User: The target is the small subunit of a glycerol dehydratase reactivation factor from Fusobacteriaceae. Where does this 94-residue minibinder sit on it?

Target: MDNRPNITLFCSDNIDREYINEILWGIEEEEIPYLLKIVPSKEVVKENYVSGTLEIGIGVLENGDALLTTRKYDKEYIQKANIFVEKNKLRDLGSNGARLVKGLPLR

Starting binder: MILVDIILDVPLPDGAHYGQHVRRRADLPEVRDALARGGRLRVTRLHPDGSAEAETADGRRLPLSAAQVEAIVERVFSPLQRRWWRALLEEVRR

The two are predicted to dock like this:
């Protein structure tokens, strides 16, 4: 068994972690863990957070946009929410990331 | 019983943090004093022997014995979350 979670969140290092807590709580509602990487903003690119065996990822950009995507998705993101001005959408974005891992319908 | 909020935030050798939020109403007398301010513990290190380091909601460092960690996992984690916790412990033991 792979001991690493199937969902990765890359977060720009300028972001205070309290602003992504609702995303993480959305993942918690689905009872799966995640990998979190705090990186320089230029490294928050789809090629990094959905690379290799990482099929599901969330990138939190320097401007606060949280982008949920999959490796196979042909556009930049499936779902987007800004952590500063769209706080009410963050729980669902996290839950949907976890639901993609589990193969469940999105909310 | 109180609402217990456990946050796993365990750094791995490659710089990633293994994260999981676990929330449940539970009675945890083994860590009663630490939970007096709202029942939140942030686990920042898990040792190979099963003990851990945590931070309380008010920012105090709280070492946890292996027995205390096992009590938290048994009483707060769901069966799926326990499966992942064991996987995390295996990762730490490598």
């Amino acid at each position: 068994m792979d001991n690493r979670p199937n969902i990765t969140l890359f977060c720009s290092d300028n972001i205070d972690r309290e602003y992504i807590n609702e995303i993480l709580w959305g993942i918690e509602e689905e009872e799966i863990p995640y990998l979190l990487k705090i990186v320089p903003s230029k490294e928050v690119v789809k090629e990094n957070y959905v690379s290799g065996t990482l099929e599901i990822g969330i990138g939190v950009l320097e401007n606060g946009d949280a982008l949920l995507t999959t490796r196979k998705y042909d556009k930049e993101y499936i779902q987007k929410a800004n952590i500063f001005v769209e706080k009410n959408k963050l729980r669902d974005l996290g839950s949907n990331g976890a639901r993609l891992v589990k193969g469940l319908p999105l909310r | 019983m109180i609402l217990v909020d456990i946050i796993l935030d365990v750094p791995l050798p490659d710089g990633a943090h293994y994260g999981q939020h676990v929330r449940r109403r539970a009675d945890l007398p083994e860590v009663r004093d630490a939970l007096a301010r709202g029942g939140r513990l942030r686990v920042t290190r898990l040792h190979p022997d099963g003990s851990a380091e945590a931070e309380t909601a008010d920012g105090r460092r709280l070492p946890l014995s292996a027995a205390q960690v096992e009590a938290i996992v048994e009483r707060v984690f769901s069966p799926l979350q326990r499966r992942w916790w064991r996987a995390l412990l295996e990762e730490v033991r490598r």

Expert: The binder's second strand pairs with the target's backbone at Tyr34 and Leu36. Around that strand, the target offers nonpolar Pro5 and Pro33 and charged Arg4, Arg17, Glu28 and Glu31. All structures and binding outcomes here are computational estimates, not measurements.

User: What does D14L do?

Expert: This mutant ranks lower than the start. Binder Asp14, in a loop, forms a salt bridge with target Arg4, while leucine finds no lasting partner. Losing that charge pair may explain the drop.

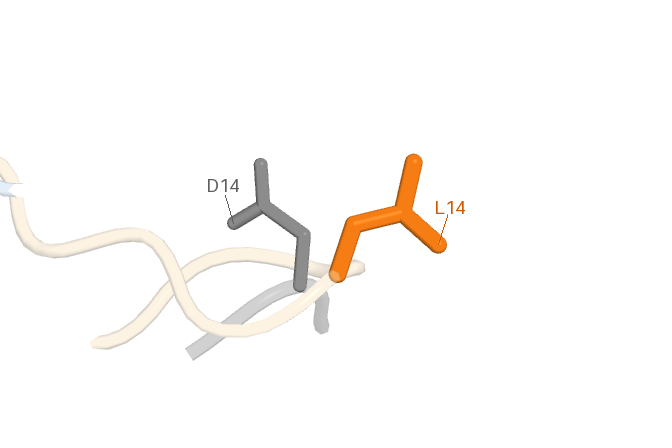
D14L, with the old binder overlaid on the new pose, the old side chain gray and the new orange; target residues, blue elsewhere, are too distant to appear. Each close-up shows one of several predicted models, with close polar atoms joined by dashes; only those that persist from model to model count as bonds in the text.

User: And Q20I?

Expert: It scores below the start. Both side chains lie against target Pro33 from the second strand, but binder His21 loses its packing with target Trp25, and binder Ser78 its hydrogen bond to target Glu31. The cost may be indirect.

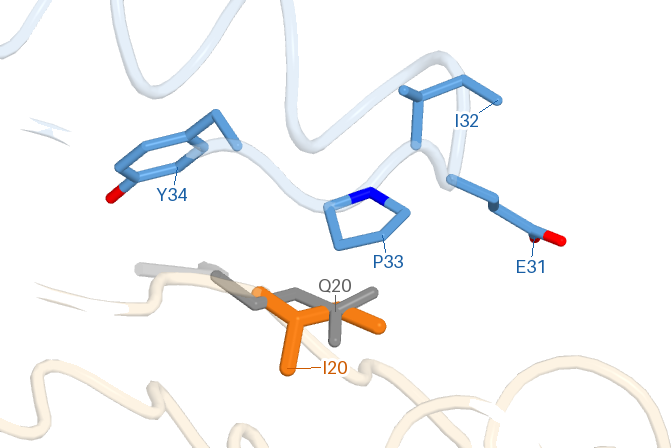
Q20I beside target Glu31, Ile32, Pro33 and Tyr34.

User: What about I7K with H21M?

Expert: The pair ranks higher and becomes the running best. In the binder's first strand, Ile7 has no stable contact, whereas Lys7 makes a salt bridge with target Glu28 and a hydrogen bond to target Tyr34. Binder Met21 stays against target Glu28 but gives up histidine's contacts with target Trp25. The new charge pair plausibly helps, though this mutant isolates neither substitution.

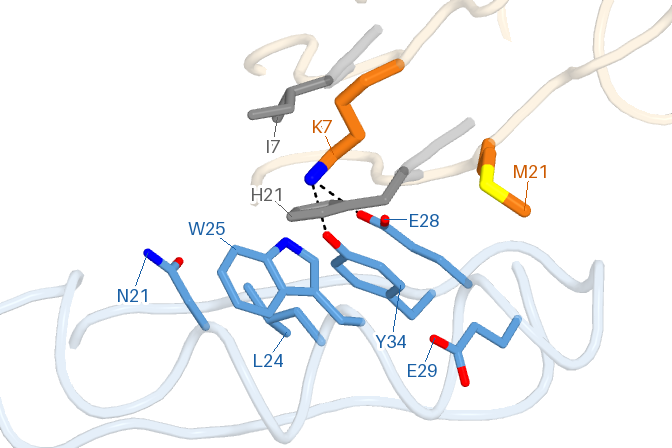
I7K and H21M near target Trp25, Glu28 and Tyr34.

User: How does D9P fare?

Expert: It ranks far lower than the running best. Binder Asp9 pairs with target Arg17, and with proline the binder cannot be placed reliably. Lacking a backbone amide hydrogen, proline probably disrupts the first strand.

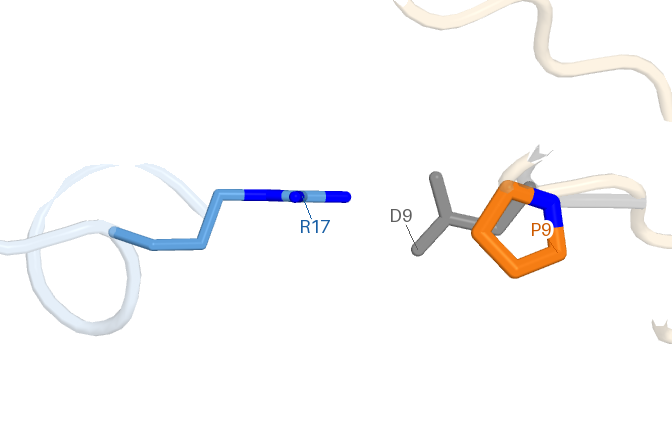
D9P near target Arg17.

User: And L12N?

Expert: L12N is computed to be very unfavorable, leaving no trustworthy binding pose. Binder Leu12, in the first strand, only grazes target Arg4 and Leu35, so its nonpolar side chain may matter more for the binder's own fold.

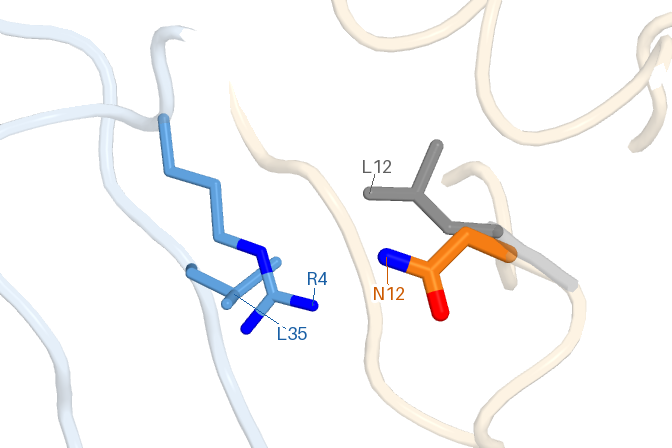
L12N with target Arg4 and Leu35.

User: What happens with K7N?

Expert: It scores below the running best. Shorter and uncharged, asparagine loses lysine's links to target Glu28 and Tyr34, suggesting that reach and positive charge matter here.

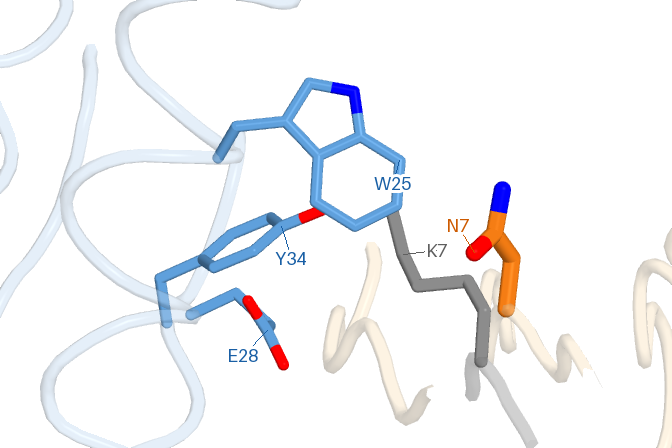
K7N beside target Trp25, Glu28 and Tyr34.

User: And M21R?

Expert: This substitution ranks higher and joins I7K in the running best. Arginine, like methionine, rests against target Glu28. Its positive charge may suit this acidic stretch of helix, although no new salt bridge appears.

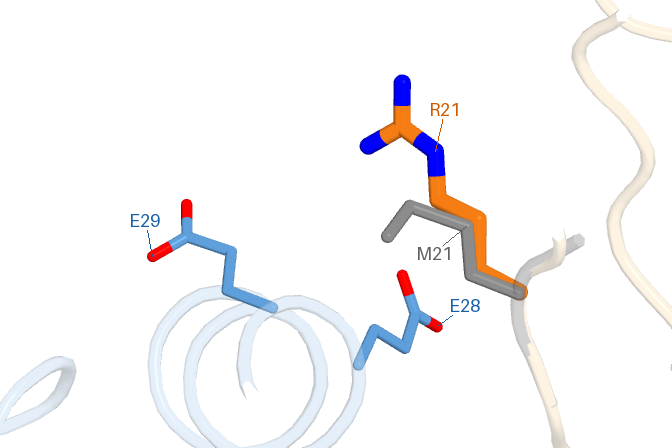
M21R facing target Glu28 and Glu29.

User: What about G19R with W84Y?

Expert: The mutant ranks about level, so neither is kept. Binder Arg19 retains the backbone bond to target Tyr34 and adds packing with target Tyr34 and Leu36, but approaches the target's similarly charged Arg17. In the binder's third helix, Trp84 covers target Asn3, Arg4, Pro5 and Pro33, while tyrosine keeps only Pro33. Binder Lys7 and Asp9 also lose their salt bridges. Gains and losses may cancel.

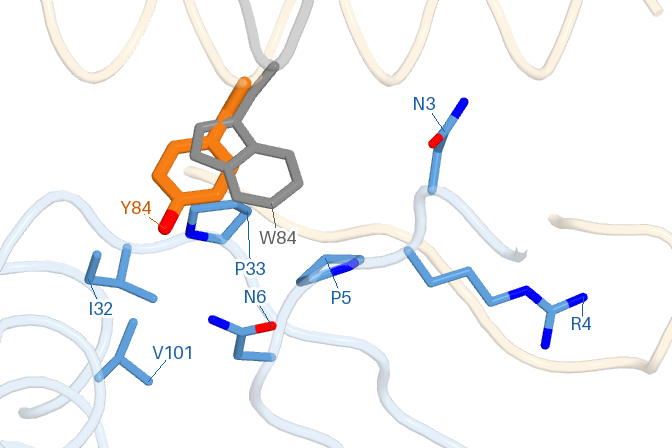
W84Y among target Asn3, Arg4, Pro5 and Pro33.

User: And D9P with W84L?

Expert: Together they score far below the running best. Proline loses the salt bridge to target Arg17, and the smaller leucine reaches target Pro5 and Pro33 but not Asn3 or Arg4. Since D9P alone is very unfavorable, leucine's share is unclear.

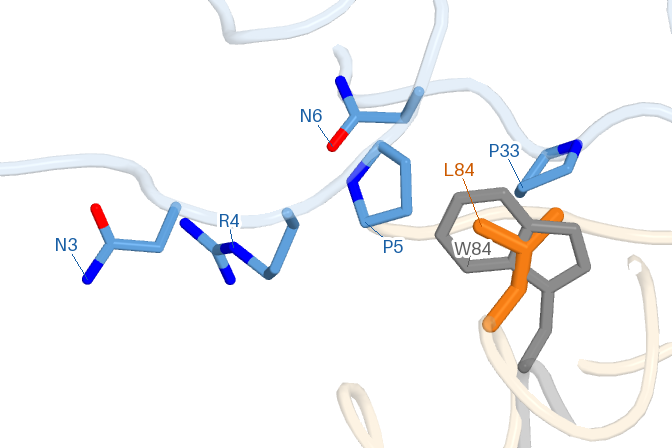
W84L near target Asn3, Arg4, Pro5 and Pro33.

User: What does Y18L do?

Expert: It ranks lower. From the second strand, binder Tyr18 spreads over target Pro5, Pro33 and Leu35, whereas leucine merely brushes target Tyr34 and Leu35. Aromatic rings often stack well against prolines, which may be what leucine misses.

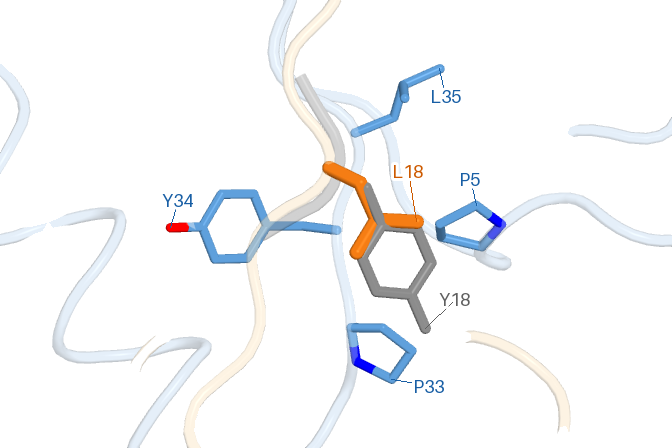
Y18L with target Pro5, Pro33, Tyr34 and Leu35.

User: How about A87L?

Expert: The ranking is essentially unchanged, and alanine stays. Either side chain meets target Asn3 from the third helix, so the extra bulk seems to add little.

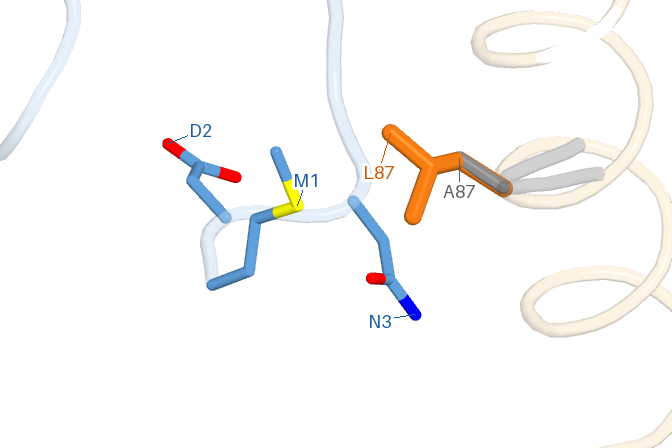
A87L beside target Met1, Asp2 and Asn3.

User: And A16Q with Y18Q?

Expert: This pair is computed to be strongly unfavorable. Binder Gln16 keeps alanine's contact with target Lys37 and adds target Leu35, but binder Gln18 only skims the target strand and leaves the prolines. Binder Asp14 also loses its salt bridge. The missing ring is a likely cause, though not an isolated one.

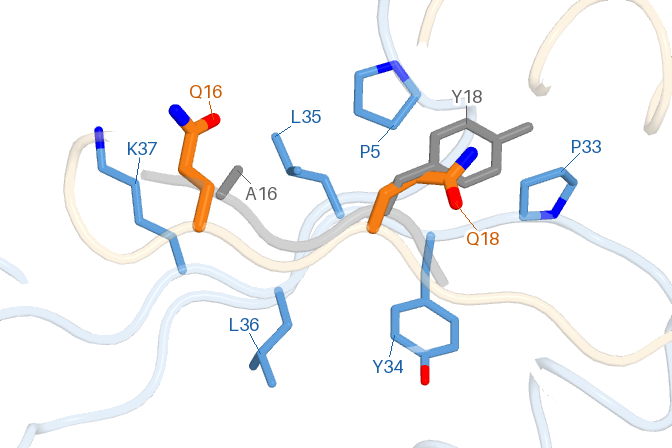
A16Q and Y18Q near target Pro5, Pro33, Leu35 and Lys37.

User: What about Y18M?

Expert: It ranks far lower. Methionine holds on to target Pro5 but loses Pro33 and Leu35. A flexible nonpolar chain apparently cannot replace the broad, flat ring.

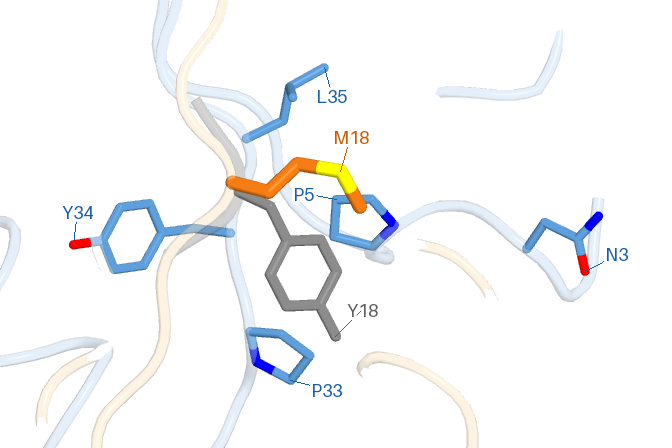
Y18M among target Pro5, Pro33 and Leu35.

User: How does R83P fare?

Expert: It scores above the running best and is carried forward. Either residue, in the third helix, only grazes target Asn3. Elsewhere, binder Gln20 and Arg23 gain hydrogen bonds to target Glu31, while binder Asp14 loses its salt bridge and binder Lys7 its packing with target Glu28. Proline may adjust how the binder sits, but its own contacts do not explain the gain.

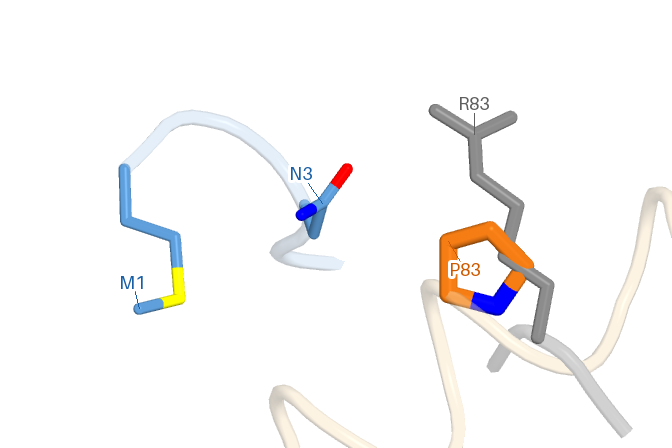
R83P near target Met1 and Asn3.

User: And Y18L with R94K?

Expert: This mutant scores far below the new running best. Leucine keeps target Leu35 but loses Pro5 and Pro33, while binder position 94 has no persistent contact either way. Y18L is the likelier cause, given its result alone.

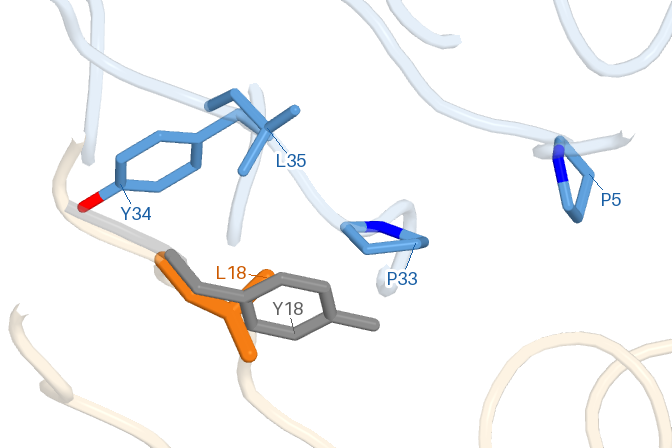
Y18L beside target Pro5, Pro33, Tyr34 and Leu35.

User: What does V22I do?

Expert: It ranks lower. Valine and isoleucine both make only glancing contact with target Glu31 from the second strand, so the contacts leave this unexplained.

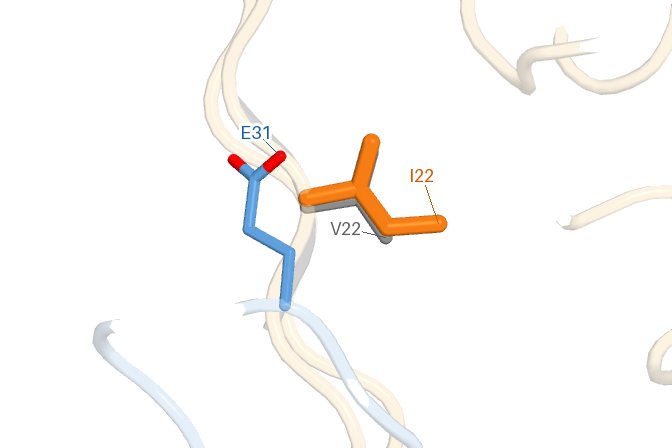
V22I near target Glu31.

User: And Q81N?

Expert: Q81N is computed to be unfavorable. Binder Gln81, in the third helix, hydrogen-bonds to the backbone of target Glu31. Asparagine just brushes target Glu31 and Pro33, and is probably too short to make that bond.

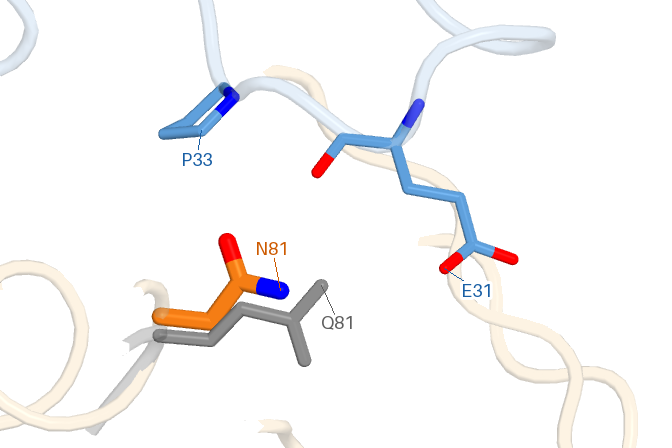
Q81N with target Glu31 and Pro33.

User: What about Y18L with W84F?

Expert: The combination ranks far lower. Binder Leu18 loses target Pro33. Binder Trp84 now lies against target Asn3, Ile32 and Pro33, and phenylalanine instead meets Arg4, Pro5 and Pro33. Shrinking both side chains may loosen the packing, despite a new salt bridge from binder Arg24 to target Glu31.

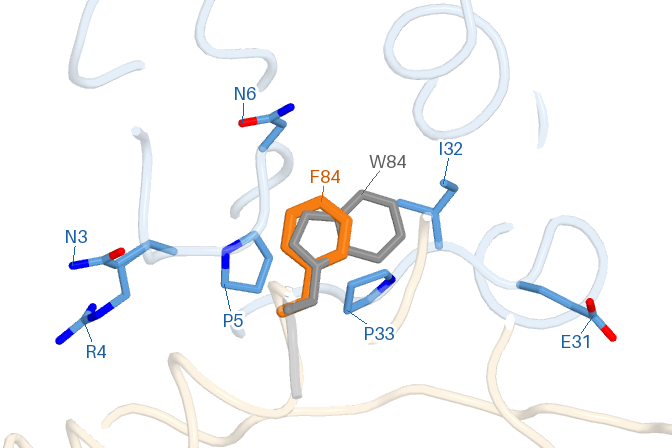
W84F among target Asn3, Arg4, Pro5, Ile32 and Pro33.

User: And R23P?

Expert: It scores far below the running best. Binder Arg23 makes a backbone hydrogen bond and a salt bridge with target Glu31. Proline simply rests against that residue and may also distort the second strand.

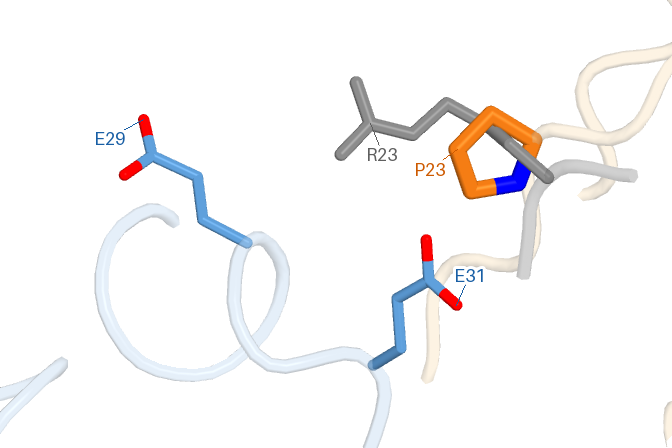
R23P beside target Glu29 and Glu31.

User: Which design is best overall, and what does this target want?

Expert: The best carries I7K, H21R and R83P. It ranks far higher than the start, with a confidently predicted interface.

Final binder: MILVDIKLDVPLPDGAHYGQRVRRRADLPEVRDALARGGRLRVTRLHPDGSAEAETADGRRLPLSAAQVEAIVERVFSPLQRPWWRALLEEVRR

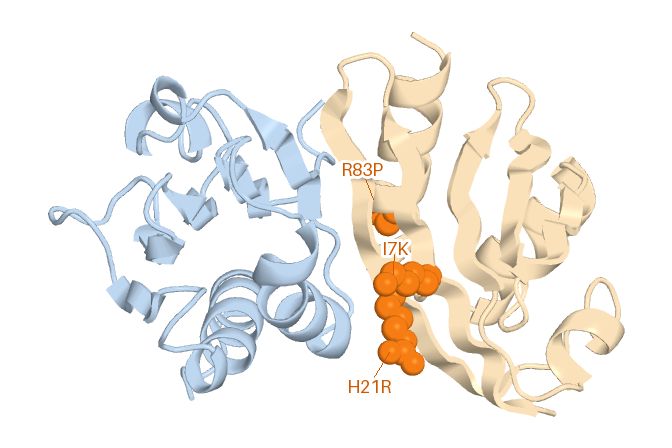
The final complex, with the target pale blue, the binder pale orange and side chains that differ from the start as orange spheres.

The predictions favor a binder strand whose His17 and Gly19 pair with the backbone of target Leu36 and Tyr34. They favor an aromatic ring at binder position 18 to cover target Pro5, Pro33 and Leu35. Binder Trp84 covers the adjoining surface, although it is never changed alone, so its own contribution is uncertain.

Near target Glu28, the predictions prefer long, positive side chains, as in binder Lys7 and Arg21. Around target Glu31, they favor binder Arg23 and the hydrogen-bonding reach of binder Gln20 and Gln81. They also favor keeping binder Leu12, Asp14 and Val22, despite little direct contact in the final complex.

The changes to avoid, by these predictions, are replacing the ring at binder position 18 with leucine or methionine, shortening the side chains at 7 or 81, and putting proline into the strands at 9 or 23. Proline's effect depends on its place, since at binder position 83 it is computed to be favorable.